The target was the LSU ribosomal protein L7AE from Eubacteriales.

Target sequence: MTASSKMLSYLGFARKSGNLMRGYNTCLSLVEGGKVRLLIVAEDGAEGTKKRFRQKCAVSGTAFRIYGNSDELSRMTGGGGTVYAVTDENFANVIIREIDRTGSEGEMCNDEKGI

Starting nanobody binder, numbered sequentially along its chain: EVQLVESGGGVVQPGGSLRLSCAASGFSFEDSLDYWYRQAAGIERELIASILDENSFLYVDSVKGRFTISRDNSENTMYLQMNSLRAEDTGLYYCAKEFLVGLGNGKHYPRIILVWGQGTLVTVSS

A model of the two together, with the target as the first chain:
Amino acid sequence: MTASSKMLSYLGFARKSGNLMRGYNTCLSLVEGGKVRLLIVAEDGAEGTKKRFRQKCAVSGTAFRIYGNSDELSRMTGGGGTVYAVTDENFANVIIREIDRTGSEGEMCNDEKGI
Amino acid sequence: EVQLVESGGGVVQPGGSLRLSCAASGFSFEDSLDYWYRQAAGIERELIASILDENSFLYVDSVKGRFTISRDNSENTMYLQMNSLRAEDTGLYYCAKEFLVGLGNGKHYPRIILVWGQGTLVTVSS
């Protein structure tokens, strides 16, 4: 777990500081309340869950990503299934950057984005 | 500046126990992620246990049920209790801490800093 380890560490810190929420119903309520800066659904999450949150995030203008697997995400967040909500803009921004960087994982194994 | 020093390694027979300590000195952060890694000869360093918070601990399957990670914030020290030791547990054991810096400092994107100890050798042999 090379490039994604930074993303998982950011999730761990977000959890410790109270800026990460988890679970379907909690995250849905927060998205509908405009409280979420980044909504993540694990890649192995149910397709209906992905579809519903994609639609809800599109309506609310919330950043949405499908990323990771539930096993890895649960380890770093203390459990919680397949849906995660980041409620702080700073954490959301660094996590989005890491998710989007790892989309080219093989070329970014050194973890530096140019300087 | 944070420095980590491991201790408690040594030679022990199979089935035995050891308790490793990792004393942190310098500036102390309560908001760290804490880890133990080990490295057998010729193999890359592997994560074996971590503390996410006071109630959340992770272990790899090979040590689950045998090893316990803990932390004493008043002593600025984390521990690894190793029970039921096996020959395959032989290796260098490193503690590591990750810290979040840059938050509240005028920067919008906090950075993670990873600090390692020097390692303590554990040998399990008859």
């Amino acid at each position: 777990m090379t490039a994604s380890s930074k993303m998982l560490s950011y999730l761990g810190f977000a959890r410790k500081s109270g800026n990460l929420m988890r679970g379907y119903n909690t995250c849905l309520s927060l998205v509908e309340g405009g409280k979420v800066r980044l909504l993540i659904v694990a890649e192995d999450g149910a397709e209906g869950t992905k579809k519903r949150f994609r639609q809800k995030c599109a309506v609310s203008g919330t950043a949405f990503r499908i990323y990771g697997n539930s096993d890895e995400l649960s380890r770093m967040t203390g459990g919680g299934g397949t849906v995660y909500a980041v409620t702080d803009e700073n954490f959301a921004n660094v996590i989005i950057r890491e998710i989007d960087r790892t989309g080219s994982e093989g070329e970014m194994c050194n973890d530096e984005k140019g300087i | 500046e944070v420095q980590l020093v491991e201790s408690g390694g040594g030679v022990v027979q199979p089935g035995g126990s050891l308790r490793l300590s990792c004393a942190a000195s310098g500036f102390s952060f309560e908001d760290s992620l804490d880890y133990w890694y080990r490295q057998a000869a010729g193999i890359e360093r592997e994560l074996i246990a971590s503390i996410l918070d006071e109630n959340s601990f992770l272990y790899v399957d090979s040590v689950k049920g045998r090893f316990t990670i803990s932390r004493d914030n008043s002593e600025n020290t984390m521990y690894l209790q190793m029970n039921s030791l096996r020959a395959e547990d032989t290796g260098l054991y490193y503690c590591a801490k990750e810290f979040l810096v840059g938050l509240g400092n005028g920067k919008h994107y906090p950075r993670i800093i990873l600090v390692w100890g020097q390692g303590t050798l554990v040998t399990v042999s008859s």

Every structure and every gain, loss or tie described here was computed rather than measured.

The first round put isoleucine in place of the binder's Leu33 in CDR1 and phenylalanine in place of Leu58 in CDR2, and the pair seemed to enhance predicted affinity. Leu33 had rested against the target's Ser9 and Phe13, whereas isoleucine met Gly12, Phe13 and Lys16. Phe58 kept the contact with target Arg75, and the binder's Leu52 shifted its packing from target Met76 to Gly12, Arg15 and Lys16. Isoleucine may have suited this helical surface better, but the credit could not be assigned to either mutation alone. The variant became the incumbent.

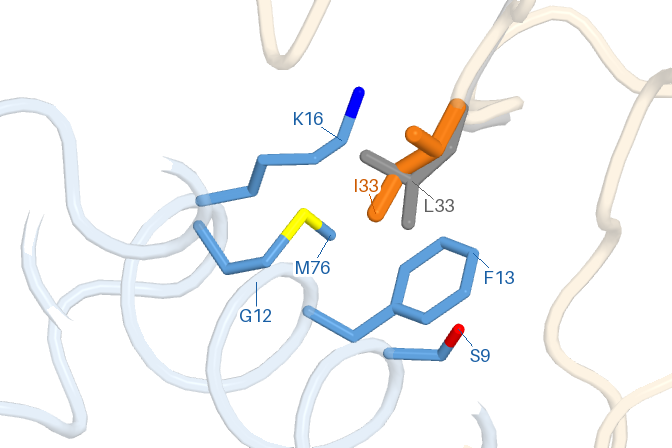
Isoleucine in place of Leu33, with the old side chain gray, the new one orange, and target Ser9, Gly12, Phe13, Lys16 and Met76 blue. Each close-up shows one of several predicted models, with close polar atoms joined by dashes; the text goes by what most predictions agree on, which may be fewer bonds.

Isoleucine in place of Ser56, within CDR2, was predicted to disfavor binding strongly. The serine had only grazed target Arg15 in the incumbent, though it had hydrogen-bonded to it in the starting design. The variant could not be placed reliably on the target, perhaps because a bulky, nonpolar branch was a poor neighbor for the charged arginine.

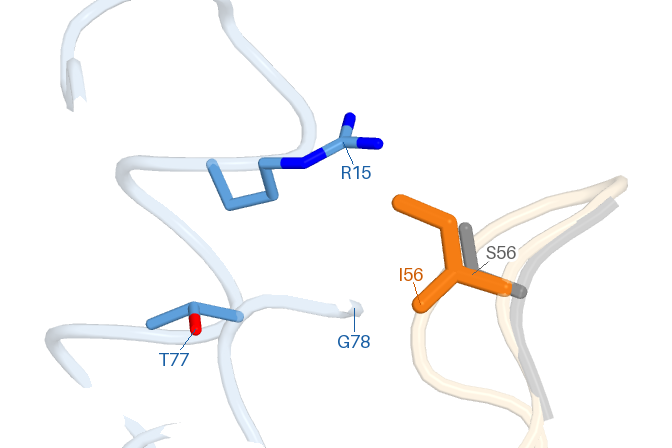
Isoleucine in place of Ser56, overlaid on the incumbent's pose beside target Arg15, Thr77 and Gly78.

With glutamine in place of Glu98 in CDR3, the binder's modelled hold loosened greatly. Glutamate had hydrogen-bonded to target Ser9 and lain against Phe13, and no dependable complex emerged without it. Glutamine is similar in size and can also form hydrogen bonds, so the negative charge probably mattered near a target helix bearing several basic residues.

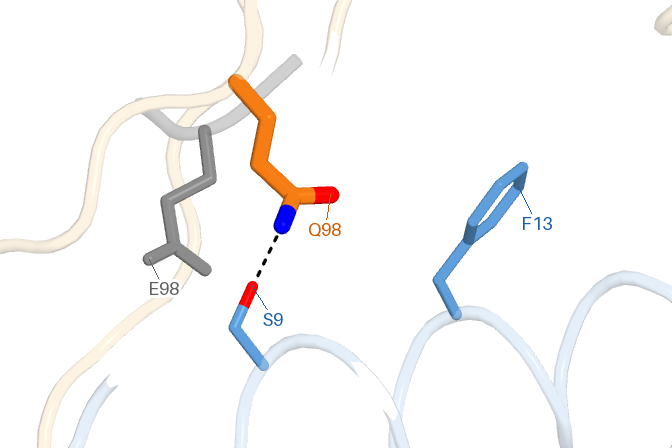
Glutamine in place of Glu98, with target Ser9 and Phe13.

For the variant with aspartate in place of Ser32 in CDR1, computed affinity was far lower than the incumbent's, and the binding geometry was uncertain. In the starting design, Ser32 had made a backbone hydrogen bond to target Lys16. Aspartate could in principle have kept that bond and even attracted the lysine, so the contacts did not explain the loss.

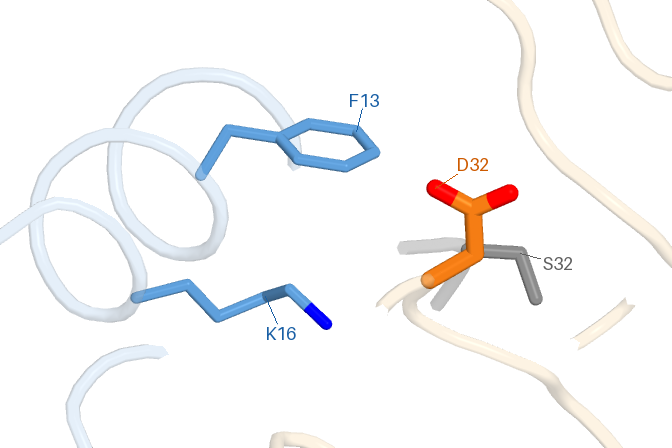
Aspartate in place of Ser32, overlaid on the incumbent's pose near target Phe13 and Lys16.

Aspartate in place of Ile33, together with lysine in place of Leu103 in CDR3, appeared to diminish predicted affinity sharply. Ile33 had covered target Gly12, Phe13 and Lys16, while Leu103 had touched target Phe91. The variant found no convincing position. Burying a charge against a phenyl ring means stripping away its water with little compensation, a cost that either mutation may have imposed.

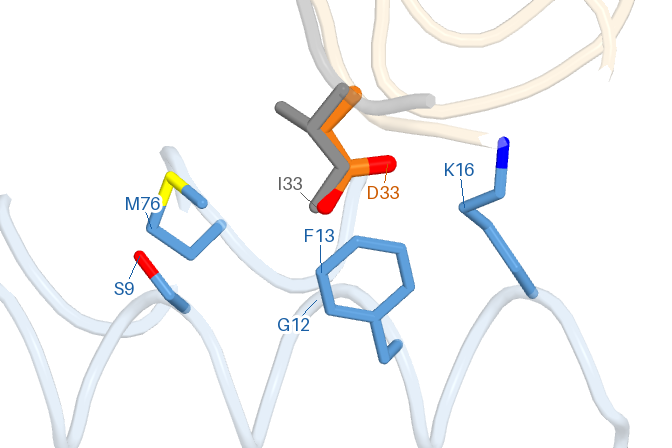
Aspartate in place of Ile33, superposed on the incumbent's pose with target Gly12, Phe13 and Lys16.

Glycine in place of both Leu100 and Ile112, within CDR3, heavily disfavored binding in the prediction. Both side chains had pressed against target Tyr10 and Phe13, with Leu100 also reaching Phe91 and Ile112 reaching Ser9. No trustworthy arrangement remained. The glycines presumably left this aromatic patch uncovered and may also have made the loop too flexible.

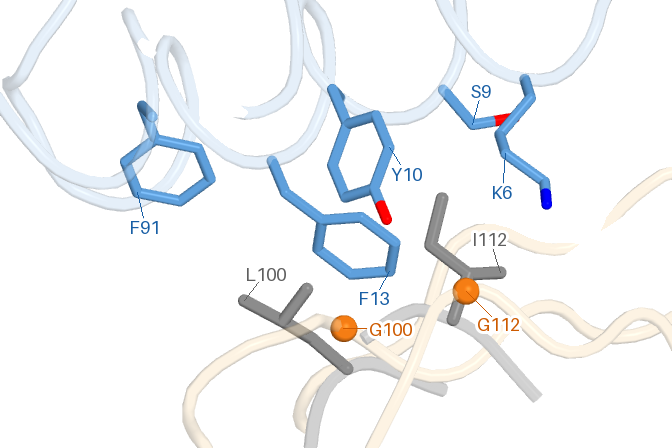
Glycine in place of Leu100 and Ile112, overlaid on the incumbent's pose with target Ser9, Tyr10, Phe13 and Phe91.

With lysine in place of Leu100 and histidine in place of Tyr109, both in CDR3, the expected hold on the target slackened severely, and the complex became ill defined. Leu100 had sat among the target's Tyr10, Phe13 and Phe91, probably an unwelcoming setting for a charged amine. Tyr109 had leaned on target Val94 and Arg97, which a smaller, more polar ring might cover less well. The two effects could not be separated.

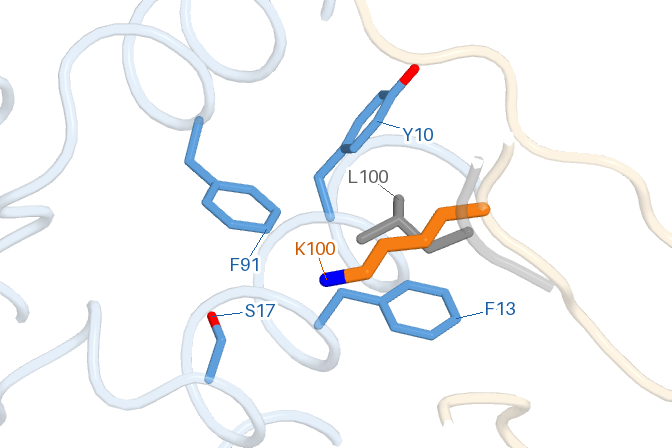
Lysine in place of Leu100, superposed on the incumbent's pose near target Tyr10, Phe13, Ser17 and Phe91.

Another CDR3 variant carried tryptophan in place of Gly102 and leucine in place of Lys107, and its computed affinity was higher than the incumbent's. Gly102 had made no lasting contact, but tryptophan lay against target Asn90 and Phe91. Position 107 had no steady partner before or after. Elsewhere, binder Leu52 regained target Met76, and binder Tyr109 lost target Arg97. The broad indole ring plausibly extended the coverage of the aromatic patch, although an indirect contribution from Leu107 could not be excluded. Both mutations were carried forward.

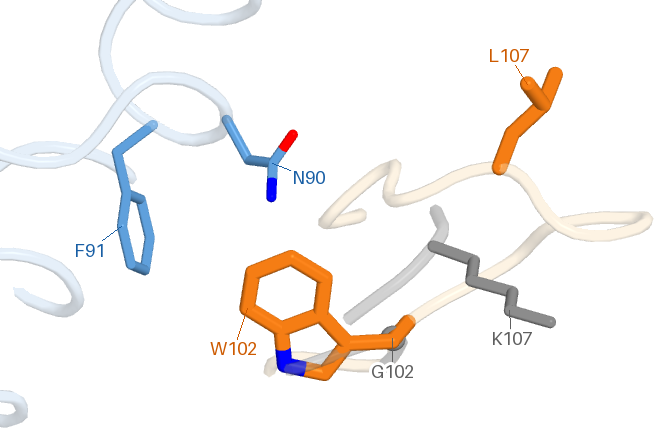
Tryptophan in place of Gly102 and leucine in place of Lys107, with target Asn90 and Phe91.

Threonine in place of Ser56 in CDR2, combined with arginine in place of His108 in CDR3, seemed to reduce modelled affinity greatly. In the new incumbent, Ser56 had hydrogen-bonded to target Arg15, and His108 had only brushed target Asn90. The variant's contacts could not be established. Threonine retains a hydroxyl, so its extra methyl may have crowded the site, as isoleucine's branch might have done, but the added arginine could equally have been responsible.

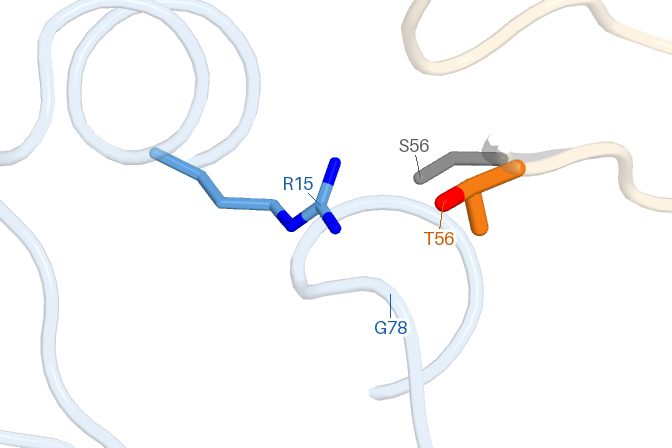
Threonine in place of Ser56, overlaid on the incumbent's pose beside target Arg15 and Gly78.

Leucine in place of Ile33 in CDR1 and proline in place of Arg111 in CDR3 were together predicted to work strongly against binding, leaving no reliable placement. Ile33 had fitted against target Gly12, Phe13 and Lys16, whereas Arg111 had scarcely reached target Tyr10. Because leucine at 33 had been compatible with a defined complex in the starting design, suspicion fell on proline, which could have distorted the backbone between the binder's contacting residues Pro110 and Ile112. This round did not isolate that effect.

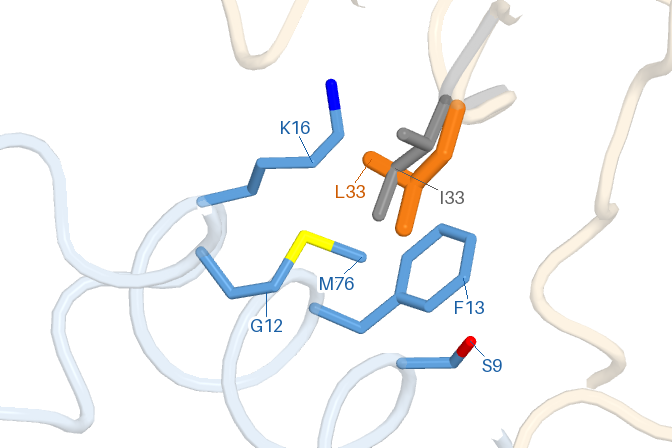
Leucine in place of Ile33, superposed on the incumbent's pose with target Ser9, Gly12, Phe13 and Lys16.

With tyrosine in place of both Leu52 and Phe58 in CDR2, the computed hold weakened drastically. Leu52 had nestled among target Gly12, Arg15, Lys16 and Met76, with a backbone hydrogen bond to Lys16, and Phe58 had lain along target Arg75. The variant's orientation was unresolved. Each mutation added bulk and a hydroxyl, with the greater change of shape at 52.

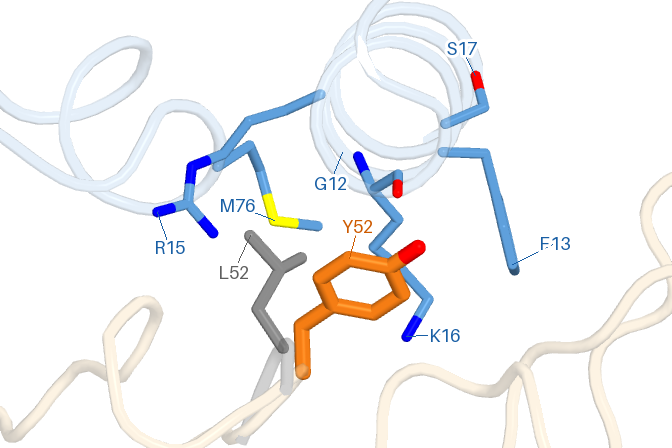
Tyrosine in place of Leu52 in the double variant, overlaid on the incumbent's pose with target Gly12, Arg15, Lys16 and Met76.

When tyrosine stood in place of Leu52 alone, predicted affinity was again far below the incumbent's. No credible interface replaced the leucine's contacts, suggesting that the space between target Gly12, Lys16 and Met76 was too tight for an aromatic ring. This mutation was sufficient to account for the preceding loss, which left the effect of tyrosine at 58 unknown.

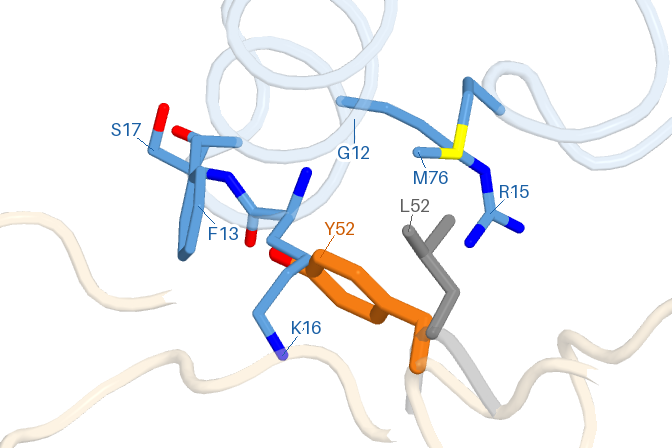
Tyrosine in place of Leu52 alone, overlaid on the incumbent's pose with target Gly12, Arg15, Lys16 and Met76.

Arginine in place of Phe58 seemed to leave predicted affinity roughly intact. The binder sat differently, however: where phenylalanine had met target Arg75, arginine formed a salt bridge with target Asp88 and touched Asn90. The new positive charge may have preferred an acidic partner to another arginine, so the tie did not show that the two residues were interchangeable at the original site. The incumbent kept Phe58.

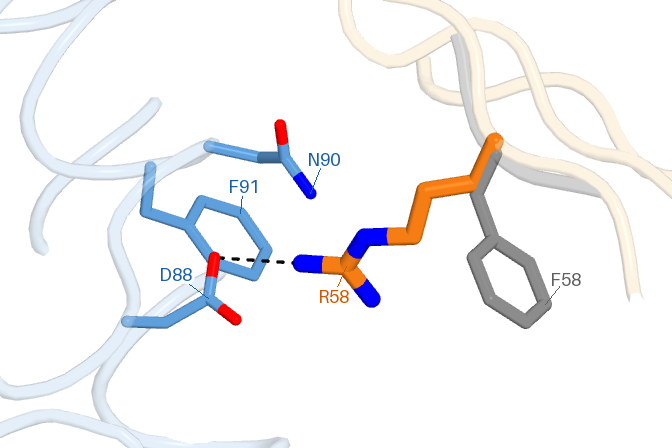
Arginine in place of Phe58, with the old binder laid onto the new pose near target Asp88, Asn90 and Phe91.

Valine in place of Leu52, within CDR2, favored binding in the computed comparison. It preserved the backbone hydrogen bond to target Lys16 and the packing against Lys16 and Met76, while giving up Gly12 and Arg15. The contacts alone did not explain the gain. Taken with the tyrosine result, it suggested a cramped site where a shorter hydrophobic side chain sat with less strain. The valine variant became the incumbent.

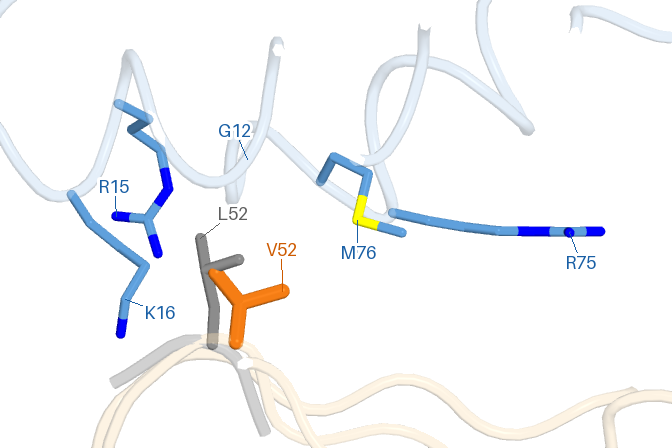
Valine in place of Leu52, with target Gly12, Arg15, Lys16, Arg75 and Met76.

With threonine in place of Ile33 in CDR1 and glutamine in place of Glu98 in CDR3, the modelled hold became far looser, and the binder changed position. Both original residues had touched target Phe13, and Glu98 had hydrogen-bonded to Ser9. Their replacements instead bonded to the backbone of target Ser17, with threonine also resting against that residue and glutamine bonding to target Asn19. These polar contacts apparently could not make up for the original fit, and glutamine alone had already caused a large loss.

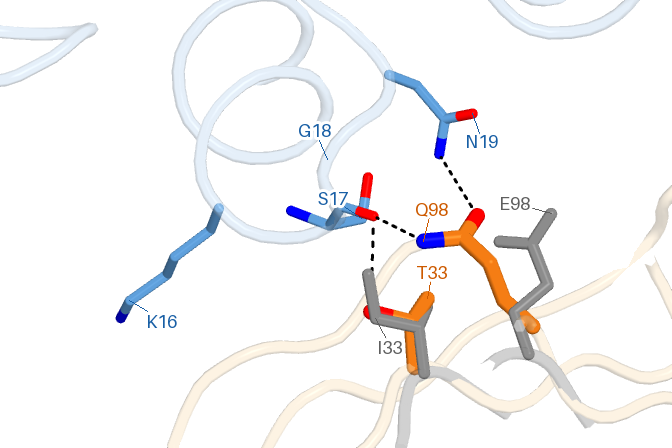
Threonine in place of Ile33 and glutamine in place of Glu98, with the old binder laid onto the new pose near target Lys16, Ser17, Gly18 and Asn19.

For the variant with leucine in place of Ile112 in CDR3, expected affinity was much lower than the incumbent's. Isoleucine had fitted against target Ser9, Tyr10 and Phe13, but its isomer yielded no well-defined complex. Since the two are alike in size and hydrophobicity, the position of the branch probably mattered, either for the fit or for the loop's conformation.

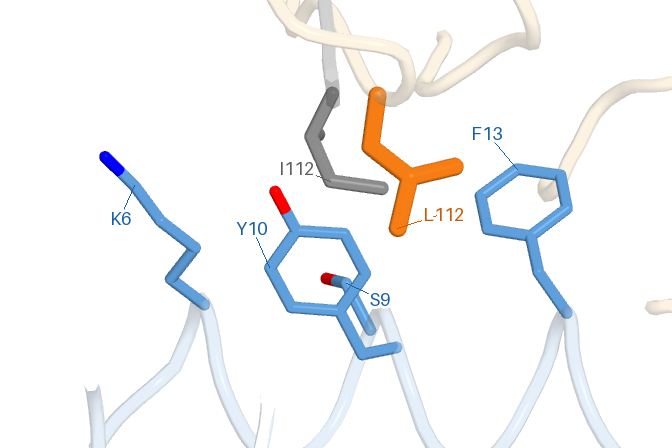
Leucine in place of Ile112, superposed on the incumbent's pose with target Lys6, Ser9, Tyr10 and Phe13.

The best design of the series thus carried Ile33, Val52, Phe58, Trp102 and Leu107. It ranked far above the start in predicted binding, and its interface was modelled with moderate confidence.

Final sequence: EVQLVESGGGVVQPGGSLRLSCAASGFSFEDSIDYWYRQAAGIERELIASIVDENSFFYVDSVKGRFTISRDNSENTMYLQMNSLRAEDTGLYYCAKEFLVWLGNGLHYPRIILVWGQGTLVTVSS

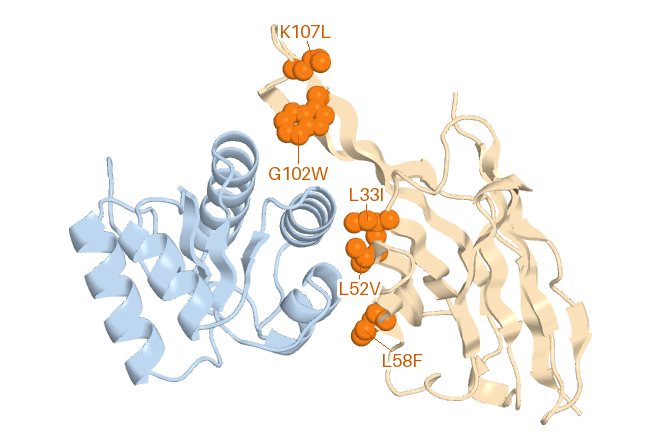
The whole final complex, with the target pale blue, the binder pale orange and the side chains that differ from the start as orange spheres.

Overall, the predictions favored a binder that covered the target's Tyr10, Phe13 and Phe91 with closely fitted hydrophobic side chains: isoleucine at 33 and 112, leucine at 100 and probably tryptophan at 102. In CDR2 they favored compact valine at 52 against target Lys16 and Met76, and accommodated phenylalanine at 58 beside target Arg75. The preferred polar partners were glutamate at 98 for target Ser9 and a small serine at 56 for target Arg15. The binder's Asp53, salt-bridged to target Arg15, and Pro110, set against target Tyr10, Asn90 and Val94, also carried the interface but were never varied.

The predictions argued against added bulk at 52 or 56, aspartate at 32, a neutral amide at 98 and even a shifted branch at 112. Less directly, through paired mutations, they also discouraged charged residues or glycine in place of the hydrophobic side chains facing the target's aromatic patch.